The target is the cyclic di-GMP phosphodiesterase response regulator RpfG.

Target sequence: MKNDTPIALIITEDFSTKLFLRKHLDQKFHLIEKKTSDDAITIAETTNLDLVILDDRIKDAIDLCFNLKKRKRLFTTPIILITKSLKKSFKQKALKSGIFDFLYLPLKEDHLLSLLKKCEENKKSIKKVSSISFKLKNNPNK

Starting antibody Fv, with heavy (HC) and light (LC) chains each numbered sequentially: VH: QVQLVQSGAEVKKPGASVKVSCKAFGYNINLGLVHWVRQAPGQGLEWVGYIFPFKDQTNYAQKFQGRVTMTRDTSISTAYMELSRLRSDDTAVYYCARADLEEGALYIWGQGTMVTVSS VL: DIQMTQSPSSVSASVGDRVTIACRASESILKDLNWYQQRPGKAPQLLIYAASTLFSGVPSRFSGSGSGTDFTLTINSLQPEDFATYYCQQDVIIPFTFGGGTKLEIK

Here is the predicted structure of the unmutated complex.
Amino acid sequence: MKNDTPIALIITEDFSTKLFLRKHLDQKFHLIEKKTSDDAITIAETTNLDLVILDDRIKDAIDLCFNLKKRKRLFTTPIILITKSLKKSFKQKALKSGIFDFLYLPLKEDHLLSLLKKCEENKKSIKKVSSISFKLKNNPNK
Amino acid sequence: QVQLVQSGAEVKKPGASVKVSCKAFGYNINLGLVHWVRQAPGQGLEWVGYIFPFKDQTNYAQKFQGRVTMTRDTSISTAYMELSRLRSDDTAVYYCARADLEEGALYIWGQGTMVTVSS
Amino acid sequence: DIQMTQSPSSVSASVGDRVTIACRASESILKDLNWYQQRPGKAPQLLIYAASTLFSGVPSRFSGSGSGTDFTLTINSLQPEDFATYYCQQDVIIPFTFGGGTKLEIK
């Protein structure tokens, strides 16, 4: 894999979820799979992640989202939350923590592919902004 | 020449609110993060928060959560910071500053806005 | 929150001297450390980012080093315009905390 292969962090203890995500993501991403918040934070501290997929069934999933999105390295990284909850209060709390979008159980390929397309479109819009910013920082008019 | 130009000094009473503006010249304010940093007289620098104008996304230091609101008007390339329920220990120079999305280095600074809170 | 401790709080030096300013983080910040200069009555200005990368237009007499928790700003051959207050700042995780500052005074 070349150094420009995007990296996805998957945080779940559910075996069927892991298999589903591997099946549909393994060809596009280098996958890092973790089971706990502490392990996810350790990876986030040192790795430029292009995507995070977080299962809300892990302990303290929403608090993990808050922690990850406080980190400069992940400011623009989309976090997708896997959930079965349709409650508006839960959705509002999750969005406030910095979740990009939801992937609802039961998992469906079409929905995952749609979310990946949204993530790519968001990445392109941010990359355009970032490339202009790079020129400004490296060549200020001094 | 790129620069950030802030609104003028303000004198406020405790309990009031203040809104400081920060206008970008020579570049579009959408092109990165706008951070707000304050400095009480004779003291060091304190980070207040940032806004990403392109996405209208904000993050605040916990100390200011519930009292600070950061906004923008991209049509006039301007960011704003509003601080409510002012106390005397909010007396400070408030700076806006630019960082790129993938780094937190503040490489363009406004001139600062003195906010004085006194009874 | 990550605390940033600077030392010394002030230093007295002469033009031509070499000065070293230390900054310590309460936990590892890798190389995500920035240095600023603030002249009296002026906004801070960026000197160094990513621990050791000199910002555009900053004189080469300024250098930065360190990683993890311990960082150093070095000024070789002080000039009259270098008498100012210097701040370090971590930019790993919000709030992006600053050190307490080091005032560099003319002897």
């Amino acid at each position: 894999m070349k150094n420009d292969t995007p990296i996805a962090l998957i945080i779940t203890e559910d075996f069927s979820t892991k298999l589903f995500l591997r099946k549909h993501l393994d060809q596009k991403f280098h996958l890092i799979e973790k089971k706990t918040s502490d392990d996810a934070i350790t990876i986030a501290e040192t790795t430029n992640l292009d995507l995070v997929i977080l299962d809300d069934r892990i302990k303290d999933a929403i608090d993990l989202c808050f922690n990850l999105k406080k980190r400069k390295r992940l400011f623009t990284t989309p976090i997708i939350l896997i959930t079965k909850s349709l409650k508006k209060s839960f959705k509002q709390k999750a969005l406030k923590s910095g979740i990009f979008d939801f992937l609802y159980l039961p998992l469906k390929e079409d929905h995952l592919l749609s979310l990946l397309k949204k993530c790519e479109e968001n990445k392109k819009s941010i990359k355009k902004v970032s490339s202009i910013s790079f020129k400004l920082k490296n060549n200020p008019n001094k | 020449q790129v620069q950030l130009v802030q609104s003028g000094a303000e004198v406020k009473k405790p309990g009031a609110s203040v809104k400081v503006s920060c206008k970008a010249f020579g570049y579009n304010i959408n092109l990165g993060l706008v951070h707000w940093v304050r400095q009480a007289p004779g003291q060091g620098l304190e980070w207040v928060g940032y806004i990403f104008p392109f996405k209208d996304q904000t993050n605040y230091a916990q100390k200011f959560q519930g009292r600070v609101t950061m906004t923008r008007d991209t049509s006039i390339s301007t960011a704003y910071m509003e601080l409510s329920r002012l106390r005397s220990d909010d007396t400070a120079v408030y700076y806006c500053a630019r960082a790129d999305l993938e780094e937190g280095a503040l490489y363009i600074w406004g001139q600062g806005t003195m906010v004085t809170v006194s009874s | 929150d990550i605390q940033m401790t600077q030392s010394p709080s002030s230093v007295s030096a002469s033009v031509g001297d070499r000065v070293t300013i230390a900054c310590r983080a309460s936990e590892s910040i890798l190389k995500d450390l920035n240095w600023y200069q603030q002249r009296p009555g002026k906004a801070p200005q960026l000197l160094i980012y990513a621990a050791s990368t000199l910002f555009s237009g900053v004189p080469s007499r300024f250098s930065g080093s360190g990683s993890g928790t311990d960082f150093t700003l070095t000024i070789n051959s002080l000039q009259p315009e270098d008498f100012a207050t210097y701040y370090c700042q971590q930019d790993v995780i919000i709030p992006f905390t600053f050190g307490g500052g080091t005032k560099l005074e003319i002897k």

All structures and outcomes described here come from computation, and none has been measured experimentally.

The first variant carries HC R98S/Y107N in CDR-H3. In the parent sequence, HC R98 hydrogen-bonds to target S133 and lies against L136, while HC Y107 rests on target K137. The variant ranks lower. The asparagine still meets K137, but the serine only grazes it, and LC Y49 loses its contact there. The smaller side chains probably cover this target helix less well, although their effects cannot be separated.

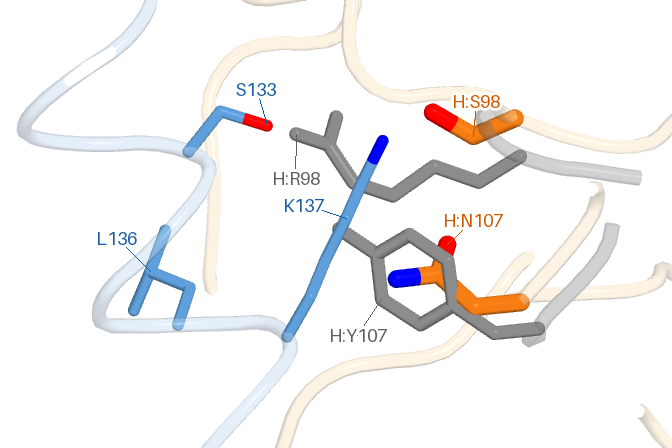
HC R98S/Y107N beside target S133, L136 and K137, with old side chains in gray, new ones in orange and target residues in blue. Here and below, any dashes link polar atoms that lie close in one sampled model; the text follows the consensus of the predictions, so the two can differ.

HC Y27L/G32I/F54Y spans CDR-H1 and CDR-H2. HC Y27 contacts target L136, HC G32 skims target V129 and S133, and HC F54 covers target S125 and V129. This combination underperforms in silico. The leucine keeps the L136 contact, but the isoleucine finds no stable partner, the tyrosine only brushes target N122, and HC L31 and K55 lose their hydrogen bonds to target S133 and N122. The added bulk may unseat both loops.

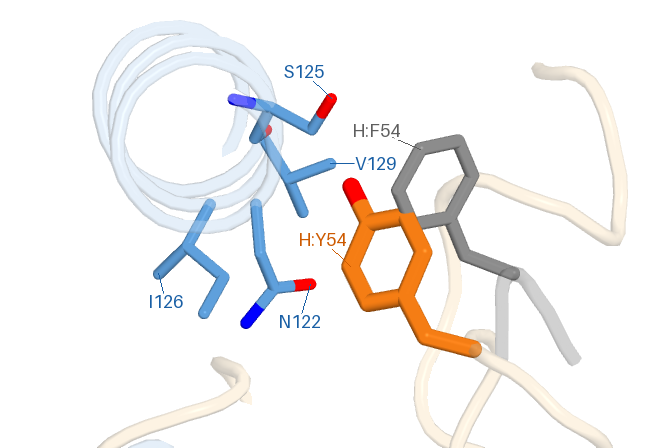
HC F54Y near target N122, S125, I126 and V129, with the old binder superimposed on the new pose.

HC K55Y/LC D32Y replaces two charged residues. HC K55 in CDR-H2 hydrogen-bonds to target N122 and touches I126, and LC D32 in CDR-L1 forms a salt bridge with target K72. The pair is predicted to impair binding severely. No reliable pose emerges, so the loss of these polar interactions is only a plausible explanation.

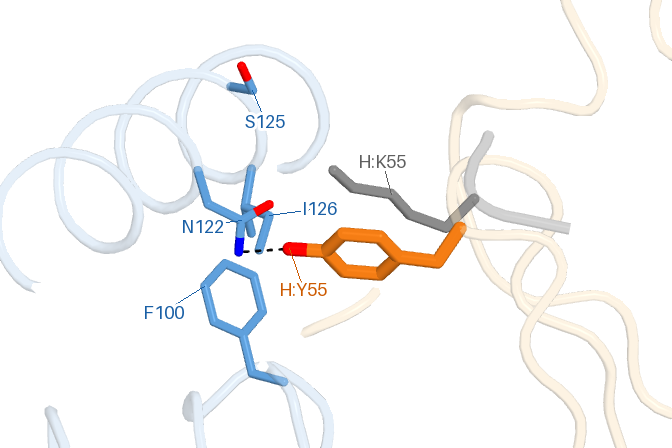
HC K55Y with target F100, N122, S125 and I126.

LC S56E alters a CDR-L2 serine that sits against target P140. The variant ranks level with the parent sequence, which is retained. Glutamate makes the same contact and gains no charged partner, suggesting a tolerant position.

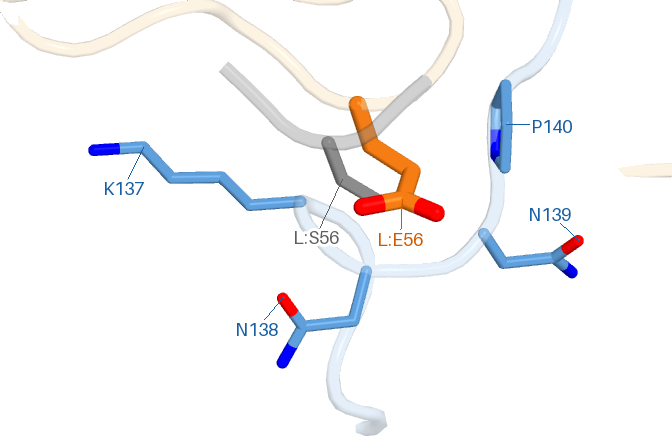
LC S56E beside target K137, N138, N139 and P140.

LC I94W enlarges a CDR-L3 residue that contacts target K70 and F75 and shares a backbone hydrogen bond with K70. It ranks lower. Tryptophan preserves both interactions with K70, but neither it nor LC F96 reaches F75, which now meets HC F52 and Q57. The indole is probably too large for the space isoleucine fills.

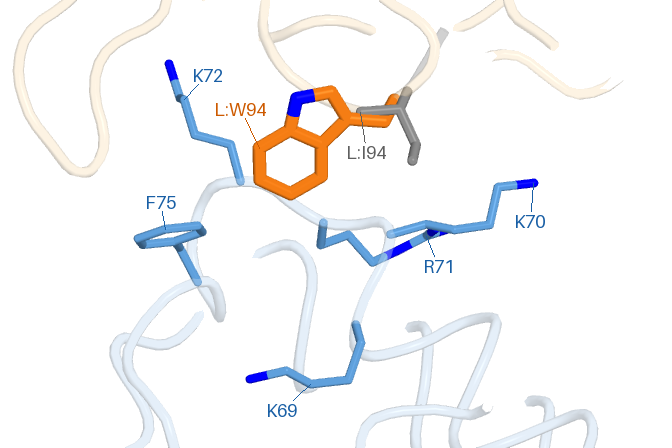
LC I94W among target K69, K70, R71, K72 and F75.

LC F55Q/F96G removes two rings, the first in CDR-L2 at the fringe of target K137 and P140, the second in CDR-L3 against target F75. The variant underperforms by a wide margin in silico. Glutamine remains marginal and glycine makes no lasting contact, while LC I94 leaves F75 and LC D91 loses its backbone hydrogen bond to target K72. A cavity and a looser CDR-L3 are likely causes, though neither edit is tested alone.

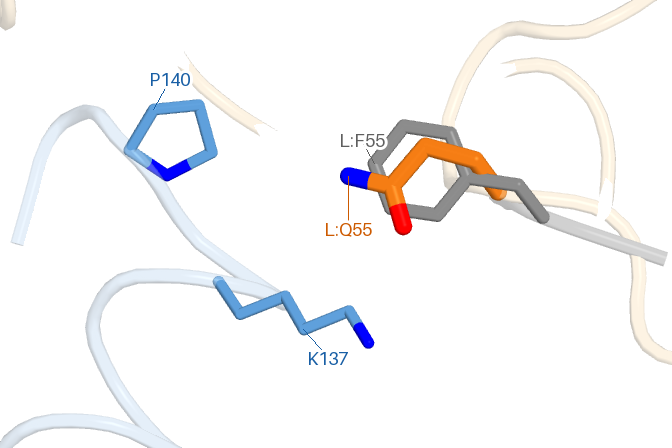
LC F55Q near target K137 and P140.

HC Y27E/L31Q makes CDR-H1 more polar. HC Y27 lies on target L136, and HC L31 touches target I132 while its backbone bonds to S133. These edits are predicted to improve binding, and the variant becomes the parent sequence. In a shifted pose, glutamate forms a salt bridge with target K137, and glutamine contacts target V129 and bonds to its backbone. HC F52 and F54 also reach target I126. Together these gains appear to outweigh the contacts lost by HC R98 and D100.

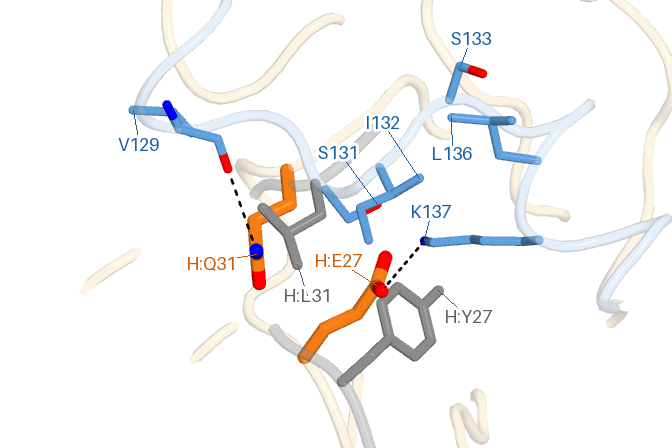
HC Y27E/L31Q along target V129, S131, I132, S133, L136 and K137.

HC Y50L/LC D32R/LC Y49D changes three separate sites. HC Y50 in CDR-H2 meets target F75, LC D32 pairs with target K72, and framework residue LC Y49 now contacts target F134 and hydrogen-bonds to N138. The variant ranks far lower and cannot be placed on the target with confidence. Repulsion between the arginine and K72 could contribute, but there are no contacts to confirm it.

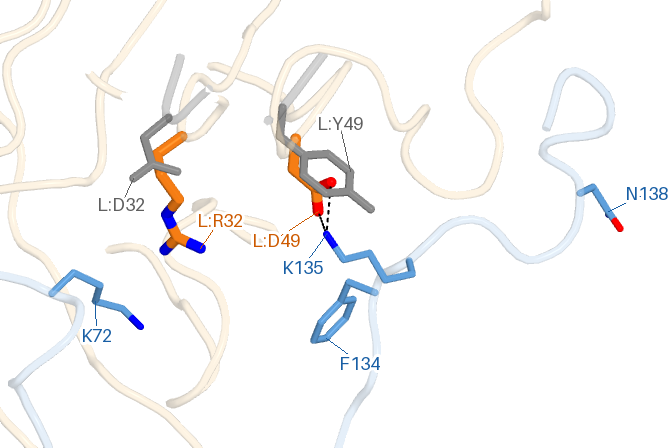
LC D32R/Y49D with target K72, F134, K135 and N138.

LC I93D puts an acid in CDR-L3 where isoleucine lies along target K70 and R71. The edit is predicted to impair binding. Aspartate gains a salt bridge to R71 but gives up K70, so an exposed ion pair seems a poor exchange for nonpolar contact with both long side chains.

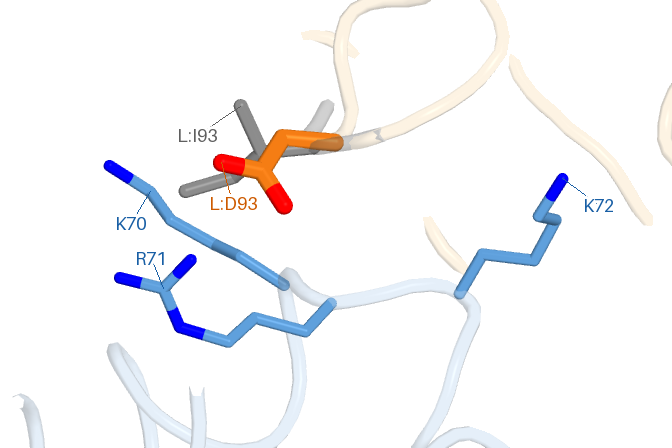
LC I93D beside target K70, R71 and K72.

LC V92K changes the neighboring residue, whose only interaction is a backbone hydrogen bond with target K72. It outperforms the parent sequence in silico and is carried forward. Lysine keeps that bond and extends to target E45, forming a salt bridge that probably underlies the gain. The pose also shifts, bringing CDR-H3 against target K135 and L136.

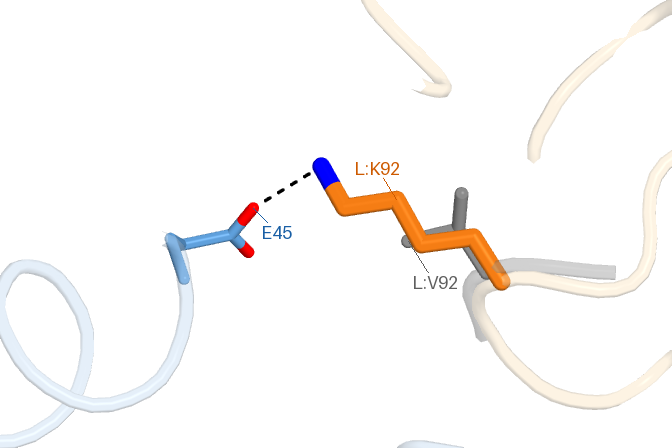
LC V92K and target E45.

In HC Y50M/E103R/Y107W, the first residue replaced contacts target F75, the second pairs with target K72 and touches L136, and the third covers target K135 and L136. The ranking is essentially unchanged, and the edits are not kept. Methionine holds F75, while in an altered pose arginine and tryptophan meet target F134, the latter also reaching K137. These contacts may offset those lost around L136.

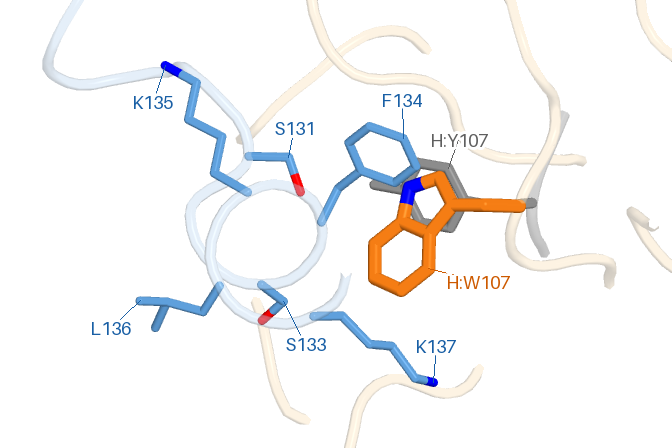
HC Y107W near target S131 and S133 through K137.

HC Y50A/LC K92T shortens the side chains that meet target F75 and E45, respectively. This variant underperforms in silico. Alanine makes no stable contact, threonine keeps only the backbone bond to target K72, and the pose moves so that HC K55 leaves target N122 and I126. Losing the salt bridge and losing cover on F75 may both matter.

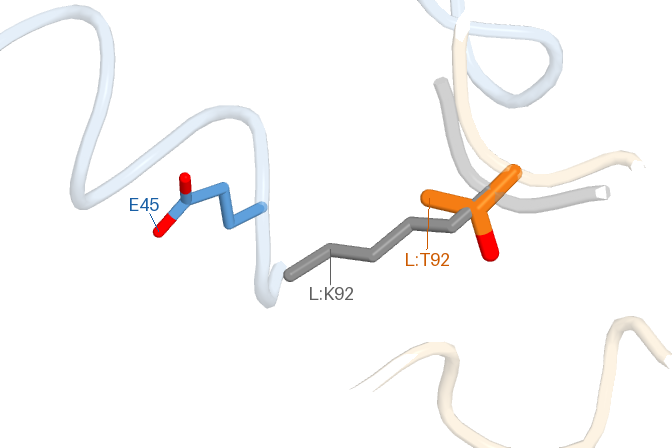
LC K92T and target E45.

HC Q31M/Y50W/Q57L makes three positions more hydrophobic. HC Q31 now touches target V129 and I132, HC Y50 rests on target F75, and HC Q57 bonds to the backbone of F75. Predicted binding is about the same, so the parent sequence stands. Methionine retains I132, and tryptophan and leucine gather around F75 as LC I94 and F96 withdraw from it. One set of nonpolar contacts apparently substitutes for another.

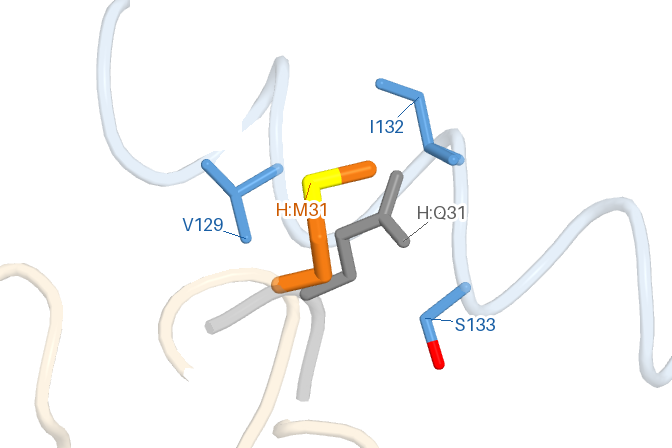
HC Q31M beside target V129, I132 and S133.

HC D100E lengthens a CDR-H3 acid that hydrogen-bonds to the backbone of target L136. The variant ranks alongside the parent sequence and is not adopted. Glutamate bonds to the backbones of both target K135 and L136, but LC I94 and F96 lose target F75, perhaps canceling any benefit.

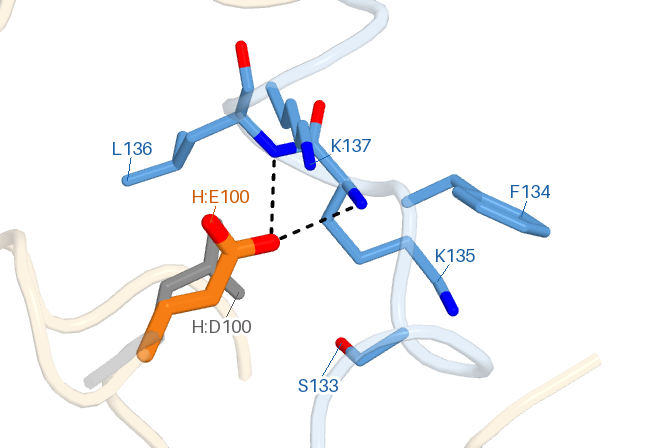
HC D100E beside target S133 through K137.

HC L101R introduces a charge where a CDR-H3 leucine meets target S130. It is predicted to impair binding greatly. Arginine contacts target T76 and I126 instead, the pose shifts, and HC D100, E103 and Y107 lose interactions with target K135 and L136. A long cation probably cannot fit here without displacing the loop.

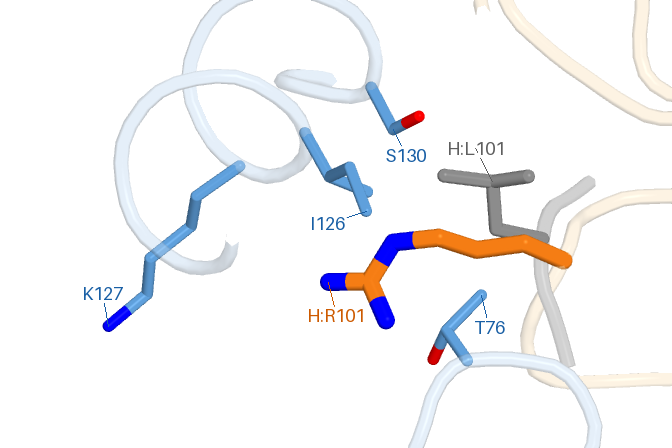
HC L101R among target T76, I126, K127 and S130.

HC E27Y/Q31S/L106F edits CDR-H1 and CDR-H3. By now HC E27 only grazes target S133, HC Q31 contacts target V129 and I132, and HC L106 has no consistent target partner. The variant ranks higher and becomes the parent sequence. The restored tyrosine lies on target L136, joined by HC V2 and R98, and both the serine backbone and HC R98 bond to S133. Enclosing L136 in this way likely outweighs the contacts lost elsewhere in CDR-H3. The phenylalanine makes no steady target contact, so any contribution from it is unexplained.

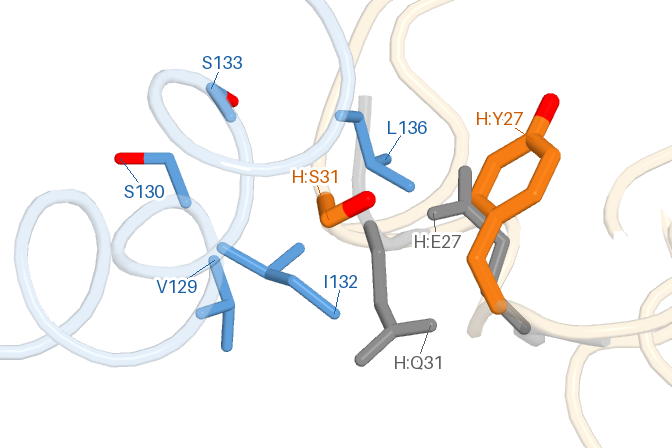
HC E27Y/Q31S along target V129, S130, I132, S133 and L136.

This variant is the best overall. It differs from the start by HC L31S/HC L106F/LC V92K, far outperforms it in silico and has a confidently predicted interface.

Final sequence: VH: QVQLVQSGAEVKKPGASVKVSCKAFGYNINSGLVHWVRQAPGQGLEWVGYIFPFKDQTNYAQKFQGRVTMTRDTSISTAYMELSRLRSDDTAVYYCARADLEEGAFYIWGQGTMVTVSS VL: DIQMTQSPSSVSASVGDRVTIACRASESILKDLNWYQQRPGKAPQLLIYAASTLFSGVPSRFSGSGSGTDFTLTINSLQPEDFATYYCQQDKIIPFTFGGGTKLEIK

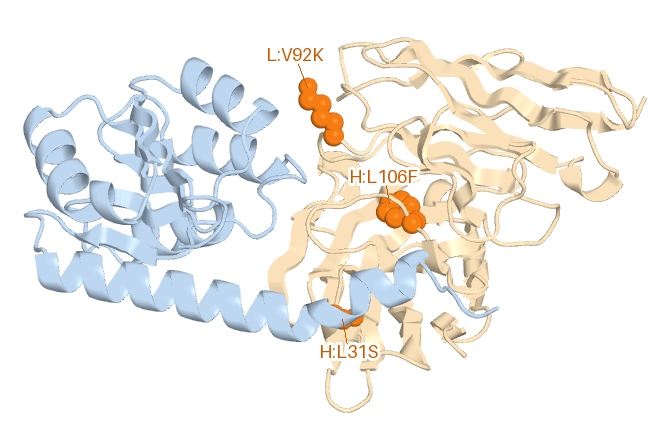
The final complex, with the target in pale blue, the binder in pale orange and side chains that differ from the start as orange spheres.

The predictions favor a binder that holds both the target loop around K72 and F75 and the helix from N122 to N138. On the loop side they favor complementary charges, with acids at LC 32 and 91 for target K72 and a lysine at LC 92 for nearby target E45. Isoleucines at LC 93 and 94 suit target K70 and R71, while target F75 is best surrounded by nonpolar groups, including a ring at LC 96 and a sizable residue at HC 50.

Along the helix, the favored arrangement places HC F54 on target S125, I126 and V129, HC K55 at target N122, and HC L101 at target S130. HC Y27, R98 and Y107 surround target L136, a small residue fits at HC 31 beside target S133, and HC E103 pairs with target K137. Glutamate is tolerated at LC 56 and HC 100 without evident gain. The predictions disfavor arginine at HC 101, tryptophan at LC 94 and aspartate at LC 93. Combined edits also caution against removing the LC 32 acid or stripping bulk from HC 50, HC 98 and LC 96.